Client: The target is a DUF1937 family protein from Gammaproteobacteria: MSAKQKIPVVYVAGPYRAATRELIAENIAVARSVAVATARLGWFPLCPHTNTAHFDDDLPGQDEFFLDGTLALMERCDAVVLINGWRYSAGTLGEIHRARELGMPIFACLEDLPSADRFAGRAVQSCAKCQGDGHYWLAGASAHPSNRFICVSCKGTGKHLGMTVVNAHDLVTRNAS

The starting minibinder is: MRKELKKALKKFLKKLSPRSAKRTKLFLEYADLEPPDDPNINQILSQIFSPEQEKEFKKIYRKVYKKYERRKRR

Folding the sequences together gives this model.
Amino acid sequence: MSAKQKIPVVYVAGPYRAATRELIAENIAVARSVAVATARLGWFPLCPHTNTAHFDDDLPGQDEFFLDGTLALMERCDAVVLINGWRYSAGTLGEIHRARELGMPIFACLEDLPSADRFAGRAVQSCAKCQGDGHYWLAGASAHPSNRFICVSCKGTGKHLGMTVVNAHDLVTRNAS
Amino acid sequence: MRKELKKALKKFLKKLSPRSAKRTKLFLEYADLEPPDDPNINQILSQIFSPEQEKEFKKIYRKVYKKYERRKRR
């Protein structure tokens, strides 16, 4: 008997808008190339550049709709991978911010993206700060529920993913200190 | 420089739509703060601002950048 593991989905985030249609086409081609590379690693890519390529030609003045829609799609992915140039893309910065709000893993570049099997196989680990309890008791106090503090590290779950999530501001660092 | 720029932009941010103000704050958090006329800076500013807003933003950015460069030489 086998249980079918859900394929991890990665959102490909990077620049789209540019000064010329030729530069926009280059951005789409780069994003497509990154998406193909994620697929070689076993991820299913969600690449908005290829999903809605050139839709702004047919739907002018709809920037807000496209931005809101792509955020809605990103929120359903398992992780985000960033394309070079993301620091200078207003849309991508918004996506990074939203991904951080949701606690989504963000990989700063394709080289940092693990294989889908490695990502899916990561262990859920007991939170070392609270040793799996999800809470602390106030020292010297009775065991009344009002003396119980939720562990802020794991937010009461007692568990963490076995993989470090990279802070977007410090995207070049692999380790949380 | 990032803190100084945020302080200098307080009044400017109040004039922006909520979306543009949020985008400006994200730029200030994540971008490498290159010289004011750097093509990468121009690229993202044109995405956030109207031409008039961009002109006002750049005026403030240049002032802060000049102060930062003066202190950096020490």

Consultant: Every structure and every effect on binding here is a computational prediction, not a measurement.

Client: In the first trial, do the binder replacements R23Y and A31S loosen its hold?

Consultant: No, the predicted hold becomes firmer, and this design becomes the parent. In the binder's second helix, R23 rests against target A90; Y23 also reaches target L67, so an aromatic ring may suit this nonpolar patch. Loop residue S31 gives up alanine's faint contact with target R87 and Y88. Hydrogen bonds shift too, with binder E34 gaining one and Y30 and D32 losing theirs, so neither replacement earns sole credit.

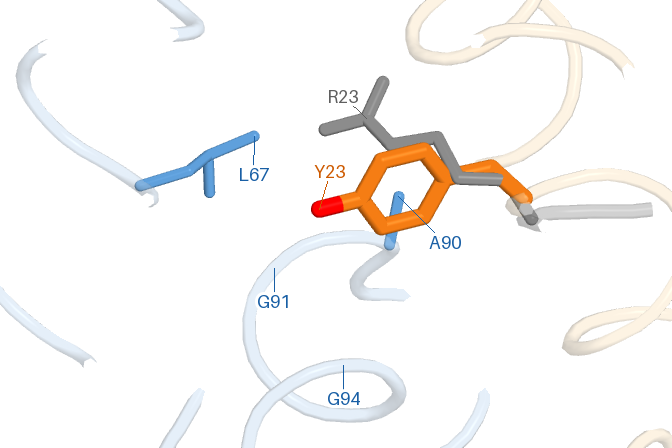
R23Y near target L67 and A90, with the old side chain gray, the new one orange and target residues blue. These views use one predicted model apiece and draw its polar contacts as dashes; the text counts only contacts that most of the models share.

Client: Would Y23M with I44F bind more weakly than the parent, or more strongly?

Consultant: More weakly, the model suggests. M23 keeps target A90 but loses L67. In the third helix, F44 meets the same target residues as isoleucine: Y88, S89, A90 and L93. The lost ring at 23 or the extra bulk at 44 could be responsible.

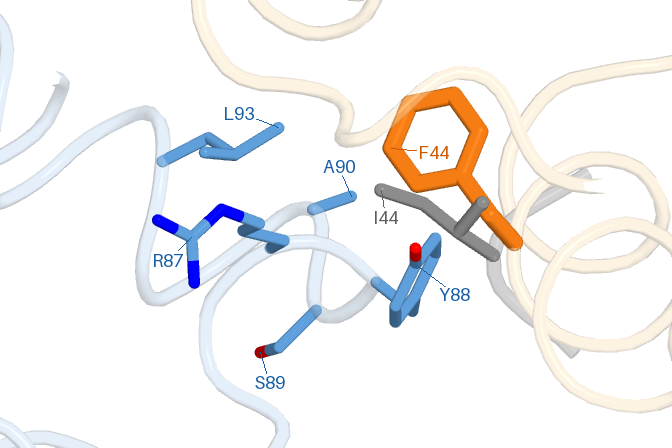
I44F beside target Y88, S89, A90 and L93.

Client: Rank D32T with N40D against the parent. Which binds more strongly?

Consultant: Neither; they look equivalent in the prediction, so the parent stays. Binder loop residue 32 trades its salt bridge with target R87 for a hydrogen bond to target Y88, perhaps an even exchange. D40, in the third helix, lies against that tyrosine as asparagine does.

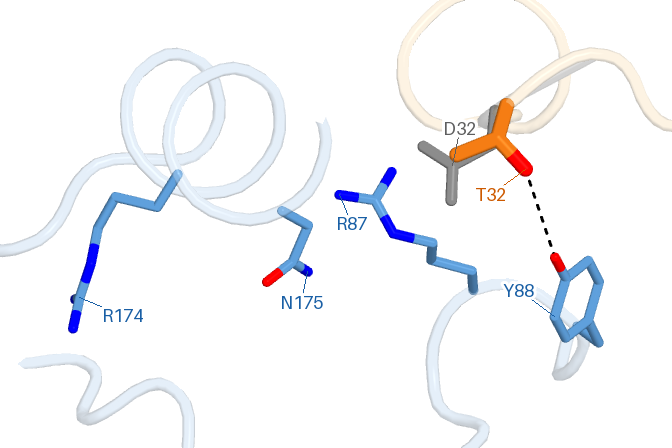
D32T near target R87 and Y88.

Client: What do R2Q and E29H do to binding?

Consultant: Nothing notable; predicted binding holds steady, and neither is kept. Binder R2, in the first helix, only grazes target N175, while E29, in the second, forms a salt bridge with target R100. Neither new residue makes a lasting contact, suggesting that this bridge is dispensable.

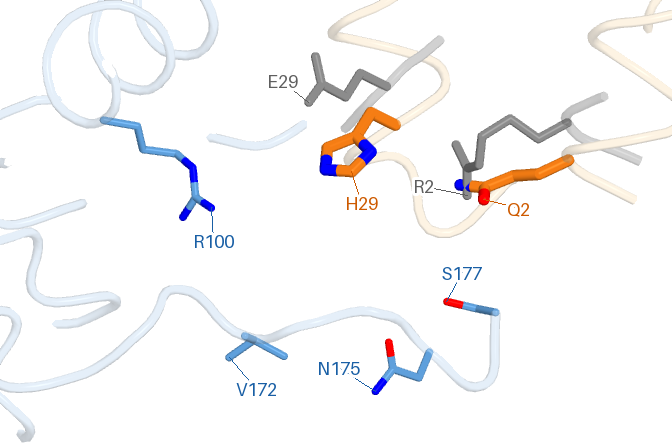
E29H and R2Q with target R100, V172 and N175.

Client: Do Y30R and I48E reduce the hold?

Consultant: Yes, the predicted hold drops sharply, and the model cannot place the binder reliably. Y30, in the second helix, nestles among target W86, L93, I96 and V172, while I48, in the third, just brushes target A90. Both replacements bring charge to nonpolar surroundings. Losing the well-seated tyrosine seems the likelier cause.

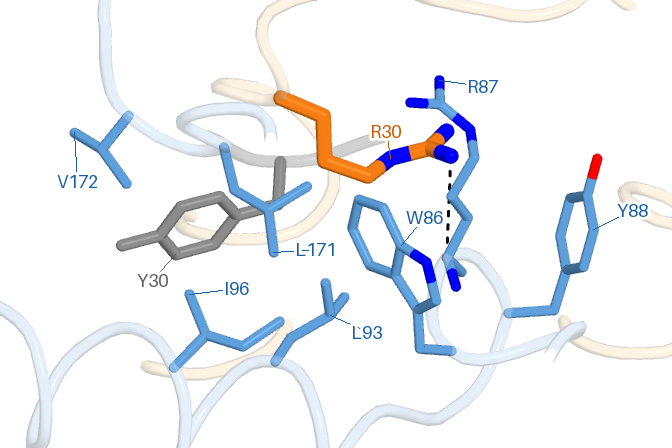
Y30R among target W86, L93, I96 and V172.

Client: Would E29R with E34R bind more weakly or more strongly?

Consultant: Much more strongly, by prediction, making this the new parent. R29 swaps the salt bridge with target R100 for a nearby like charge, normally unfavorable. In the binder's loop, R34 loses glutamate's hydrogen bond to target Y88 but still lies against it, and binder D32 now touches and hydrogen-bonds to that tyrosine. Arginine often pairs well with aromatic rings, which may help, but the contacts do not fully explain so large a gain.

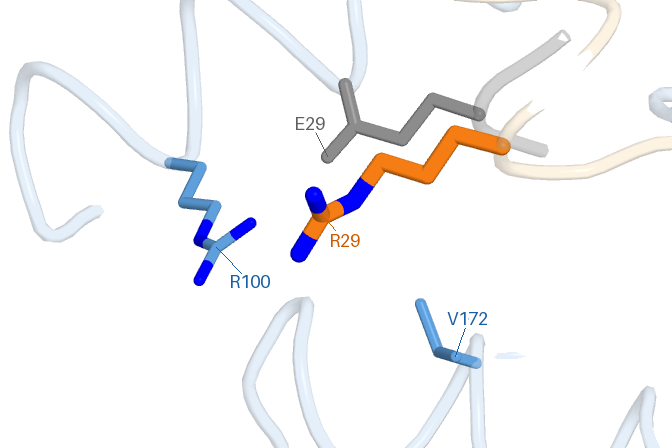
E29R near target R100 and V172.

Client: How does R29G with Q47K rank against the parent?

Consultant: The parent is predicted to bind far more strongly; the variant has no dependable placement. Binder Q47, in the third helix, touches target R17 and hydrogen-bonds to the backbone of target A90. Lysine would put positive charge beside that arginine, and glycine at 29 may destabilize the second helix.

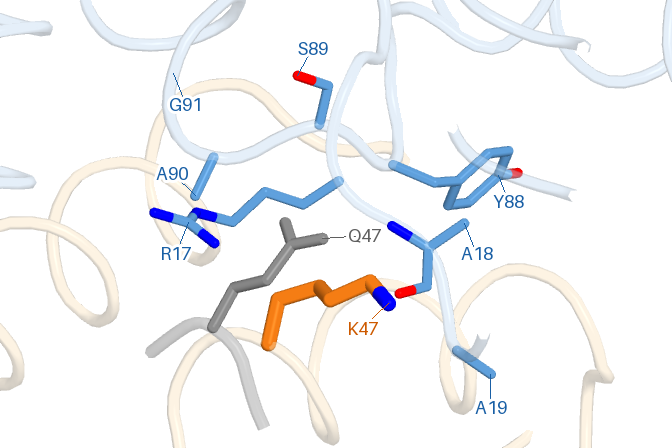
Q47K near target R17 and A90.

Client: What do N40I and Q47M do?

Consultant: They greatly weaken predicted binding, leaving the binder's position uncertain. Both remove amides from the third helix: N40 against target Y88, and Q47 by target R17 and A90. Methionine has similar reach to glutamine but cannot replicate its hydrogen bonding, a plausible cost, though I40 may contribute.

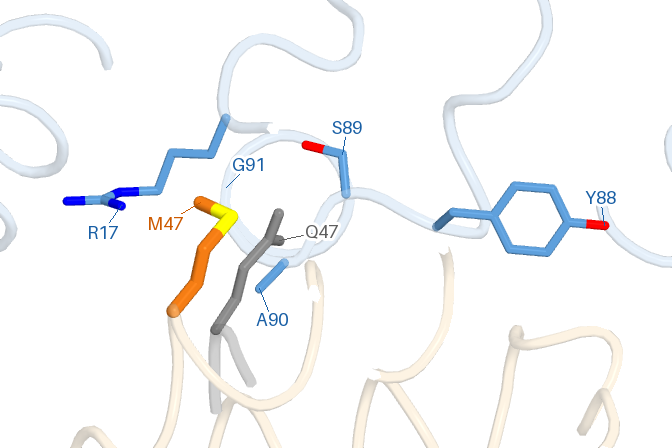
Q47M near target R17 and A90.

Client: Do R19Q and R34W loosen the hold?

Consultant: Yes, the computed hold is greatly reduced. R19, in the binder's second helix, forms salt bridges with target E64 and D68; neutral Q19 merely touches E64. W34 contacts target R87 and Y88, while binder D32 leaves Y88 for a salt bridge with R87 and binder Y30 loses target W86. Both the missing charge and this rearrangement could hurt.

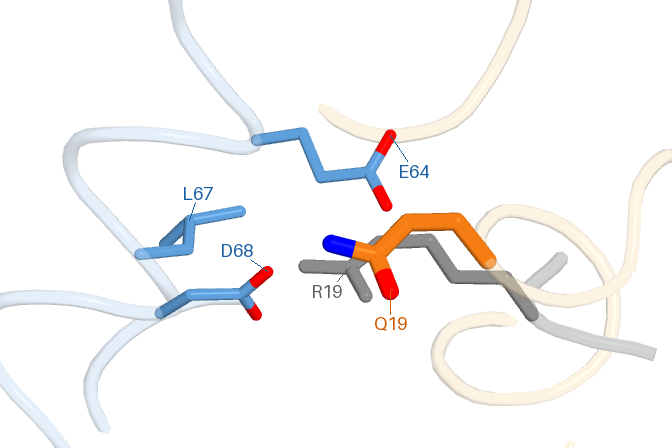
R19Q beside target E64, L67 and D68.

Client: Would R34Q with N40D be weaker or stronger?

Consultant: Much weaker, the model expects. Q34 scarcely reaches target Y88, where arginine lies against it, while D40 keeps its contact there. Since N40D appears harmless alongside D32T, I suspect the loss of R34, although that earlier trial has a different parent.

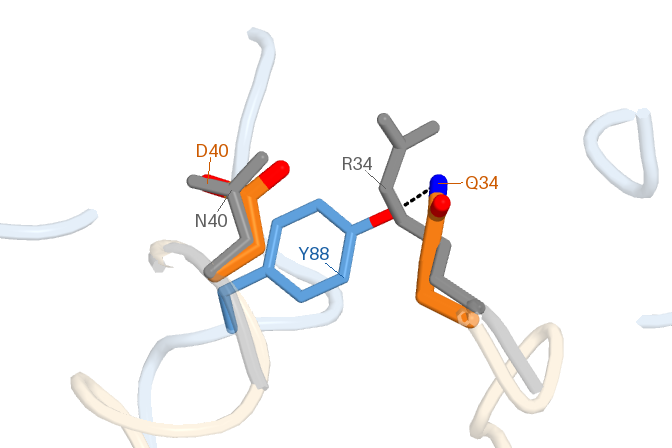
N40D and R34Q around target Y88.

Client: Which binds more strongly, the parent or R19K with K22P?

Consultant: The parent, by a wide predicted margin; the variant finds no trustworthy fit. Lysine keeps the positive charge that suits target E64 and D68, though not arginine's geometry. Binder K22 only skims target H97, but proline there could break the second helix, so this says little about lysine at 19.

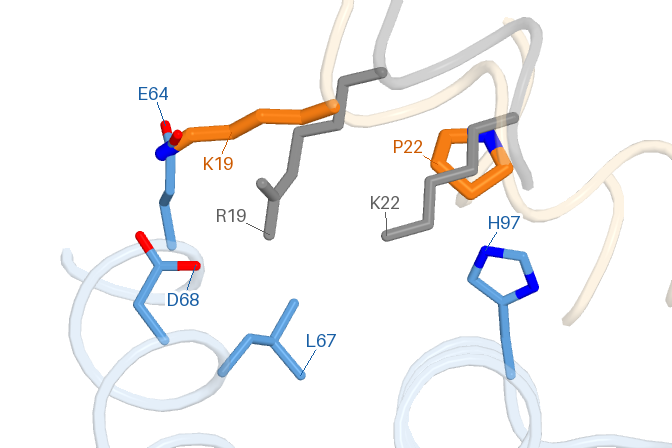
R19K and K22P, with the variant laid onto the earlier design's pose, near target E64, D68 and H97.

Client: What effect do L26A and Q47E have?

Consultant: Predicted binding weakens severely, with no reliable docking. L26, in the binder's second helix, sits against target L93 and H97, and alanine would probably leave a gap. Glutamate at 47 might attract target R17, but cannot donate a hydrogen bond to the backbone of target A90. Either could explain the drop.

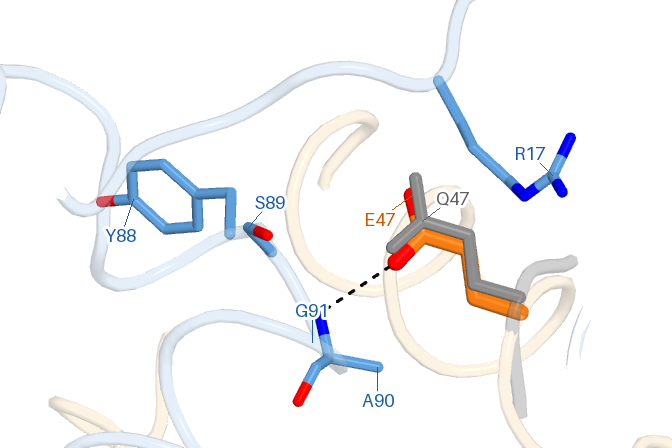
Q47E near target R17 and A90.

Client: Do R19H and I48L reduce the hold?

Consultant: Yes, substantially, in the prediction. Shorter, mostly neutral H19 loses the salt bridges to target E64 and D68 and only grazes target L67. L48 brushes target A90 much as isoleucine does, while binder I44 loses target A90 and L93. As with Q19, the missing charge is a likely cause.

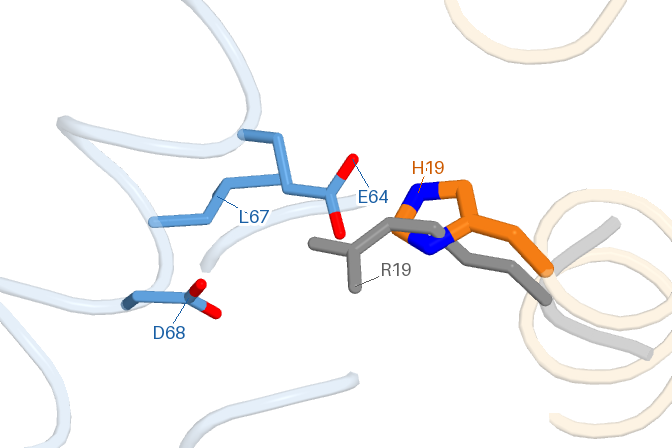
R19H beside target E64, L67 and D68.

Client: Would Y23T with Q43L bind more weakly or more strongly?

Consultant: More weakly, according to the model. T23 still touches target A90, with less surface to offer. In the third helix, L43 forfeits glutamine's hydrogen bond to the backbone of target Y88 and only skims target R17, A18 and Y88. Binder I44 also loses target L93, so the cost may be shared.

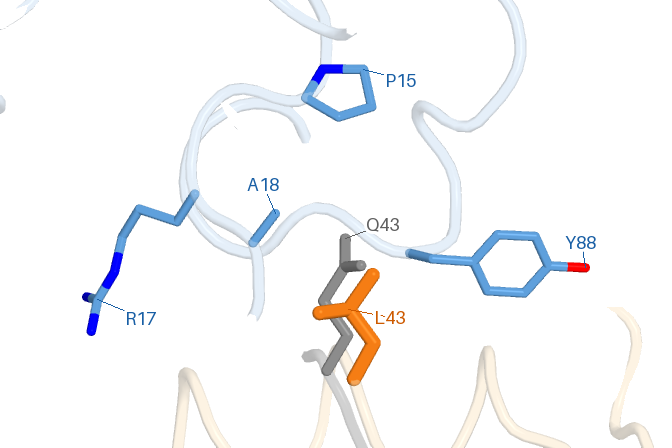
Q43L near target R17, A18 and Y88.

Client: How does R29E with N40Q rank against the parent?

Consultant: The parent is predicted to bind more strongly. E29 restores the salt bridge with target R100 and touches target V172, and Q40 stays against target Y88, but binder I44 loses target L93. The contacts leave the cause unclear; restoring the bridge does not ensure a gain.

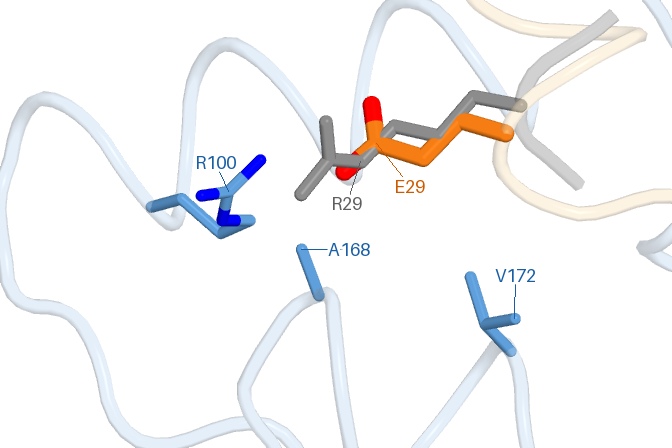
R29E near target R100, A168 and V172.

Client: Which design is best overall?

Consultant: The one carrying R23Y, A31S, E29R and E34R, with a confidently modelled interface and far better predicted binding than the start: MRKELKKALKKFLKKLSPRSAKYTKLFLRYSDLRPPDDPNINQILSQIFSPEQEKEFKKIYRKVYKKYERRKRR

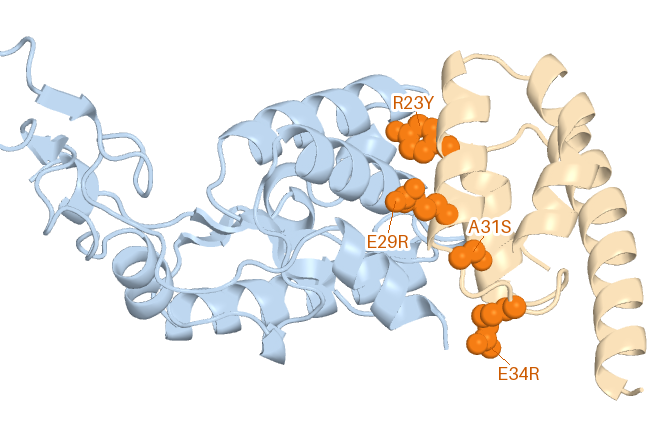
The whole final complex, with the target pale blue, the binder pale orange and side chains that differ from the start as orange spheres.

Client: What does this target want from a binder?

Consultant: Replacements come in pairs here, so individual preferences are inferences. The predictions favor arginine at binder position 19, facing target E64 and D68, and hydrophobic bulk from binder Y23, L26, Y30 and I44 over target W86, A90, L93 and I96. Around target Y88, they favor binder R34, with D32 and N40 alongside, and glutamines at 43 and 47 to hydrogen-bond with the backbone of target Y88 and A90. Binder R29 does well despite neighboring target R100.

They argue against removing the charge at 19, shrinking 23 or 26, charging 30, replacing R34 or either glutamine, and putting proline or glycine into the second helix.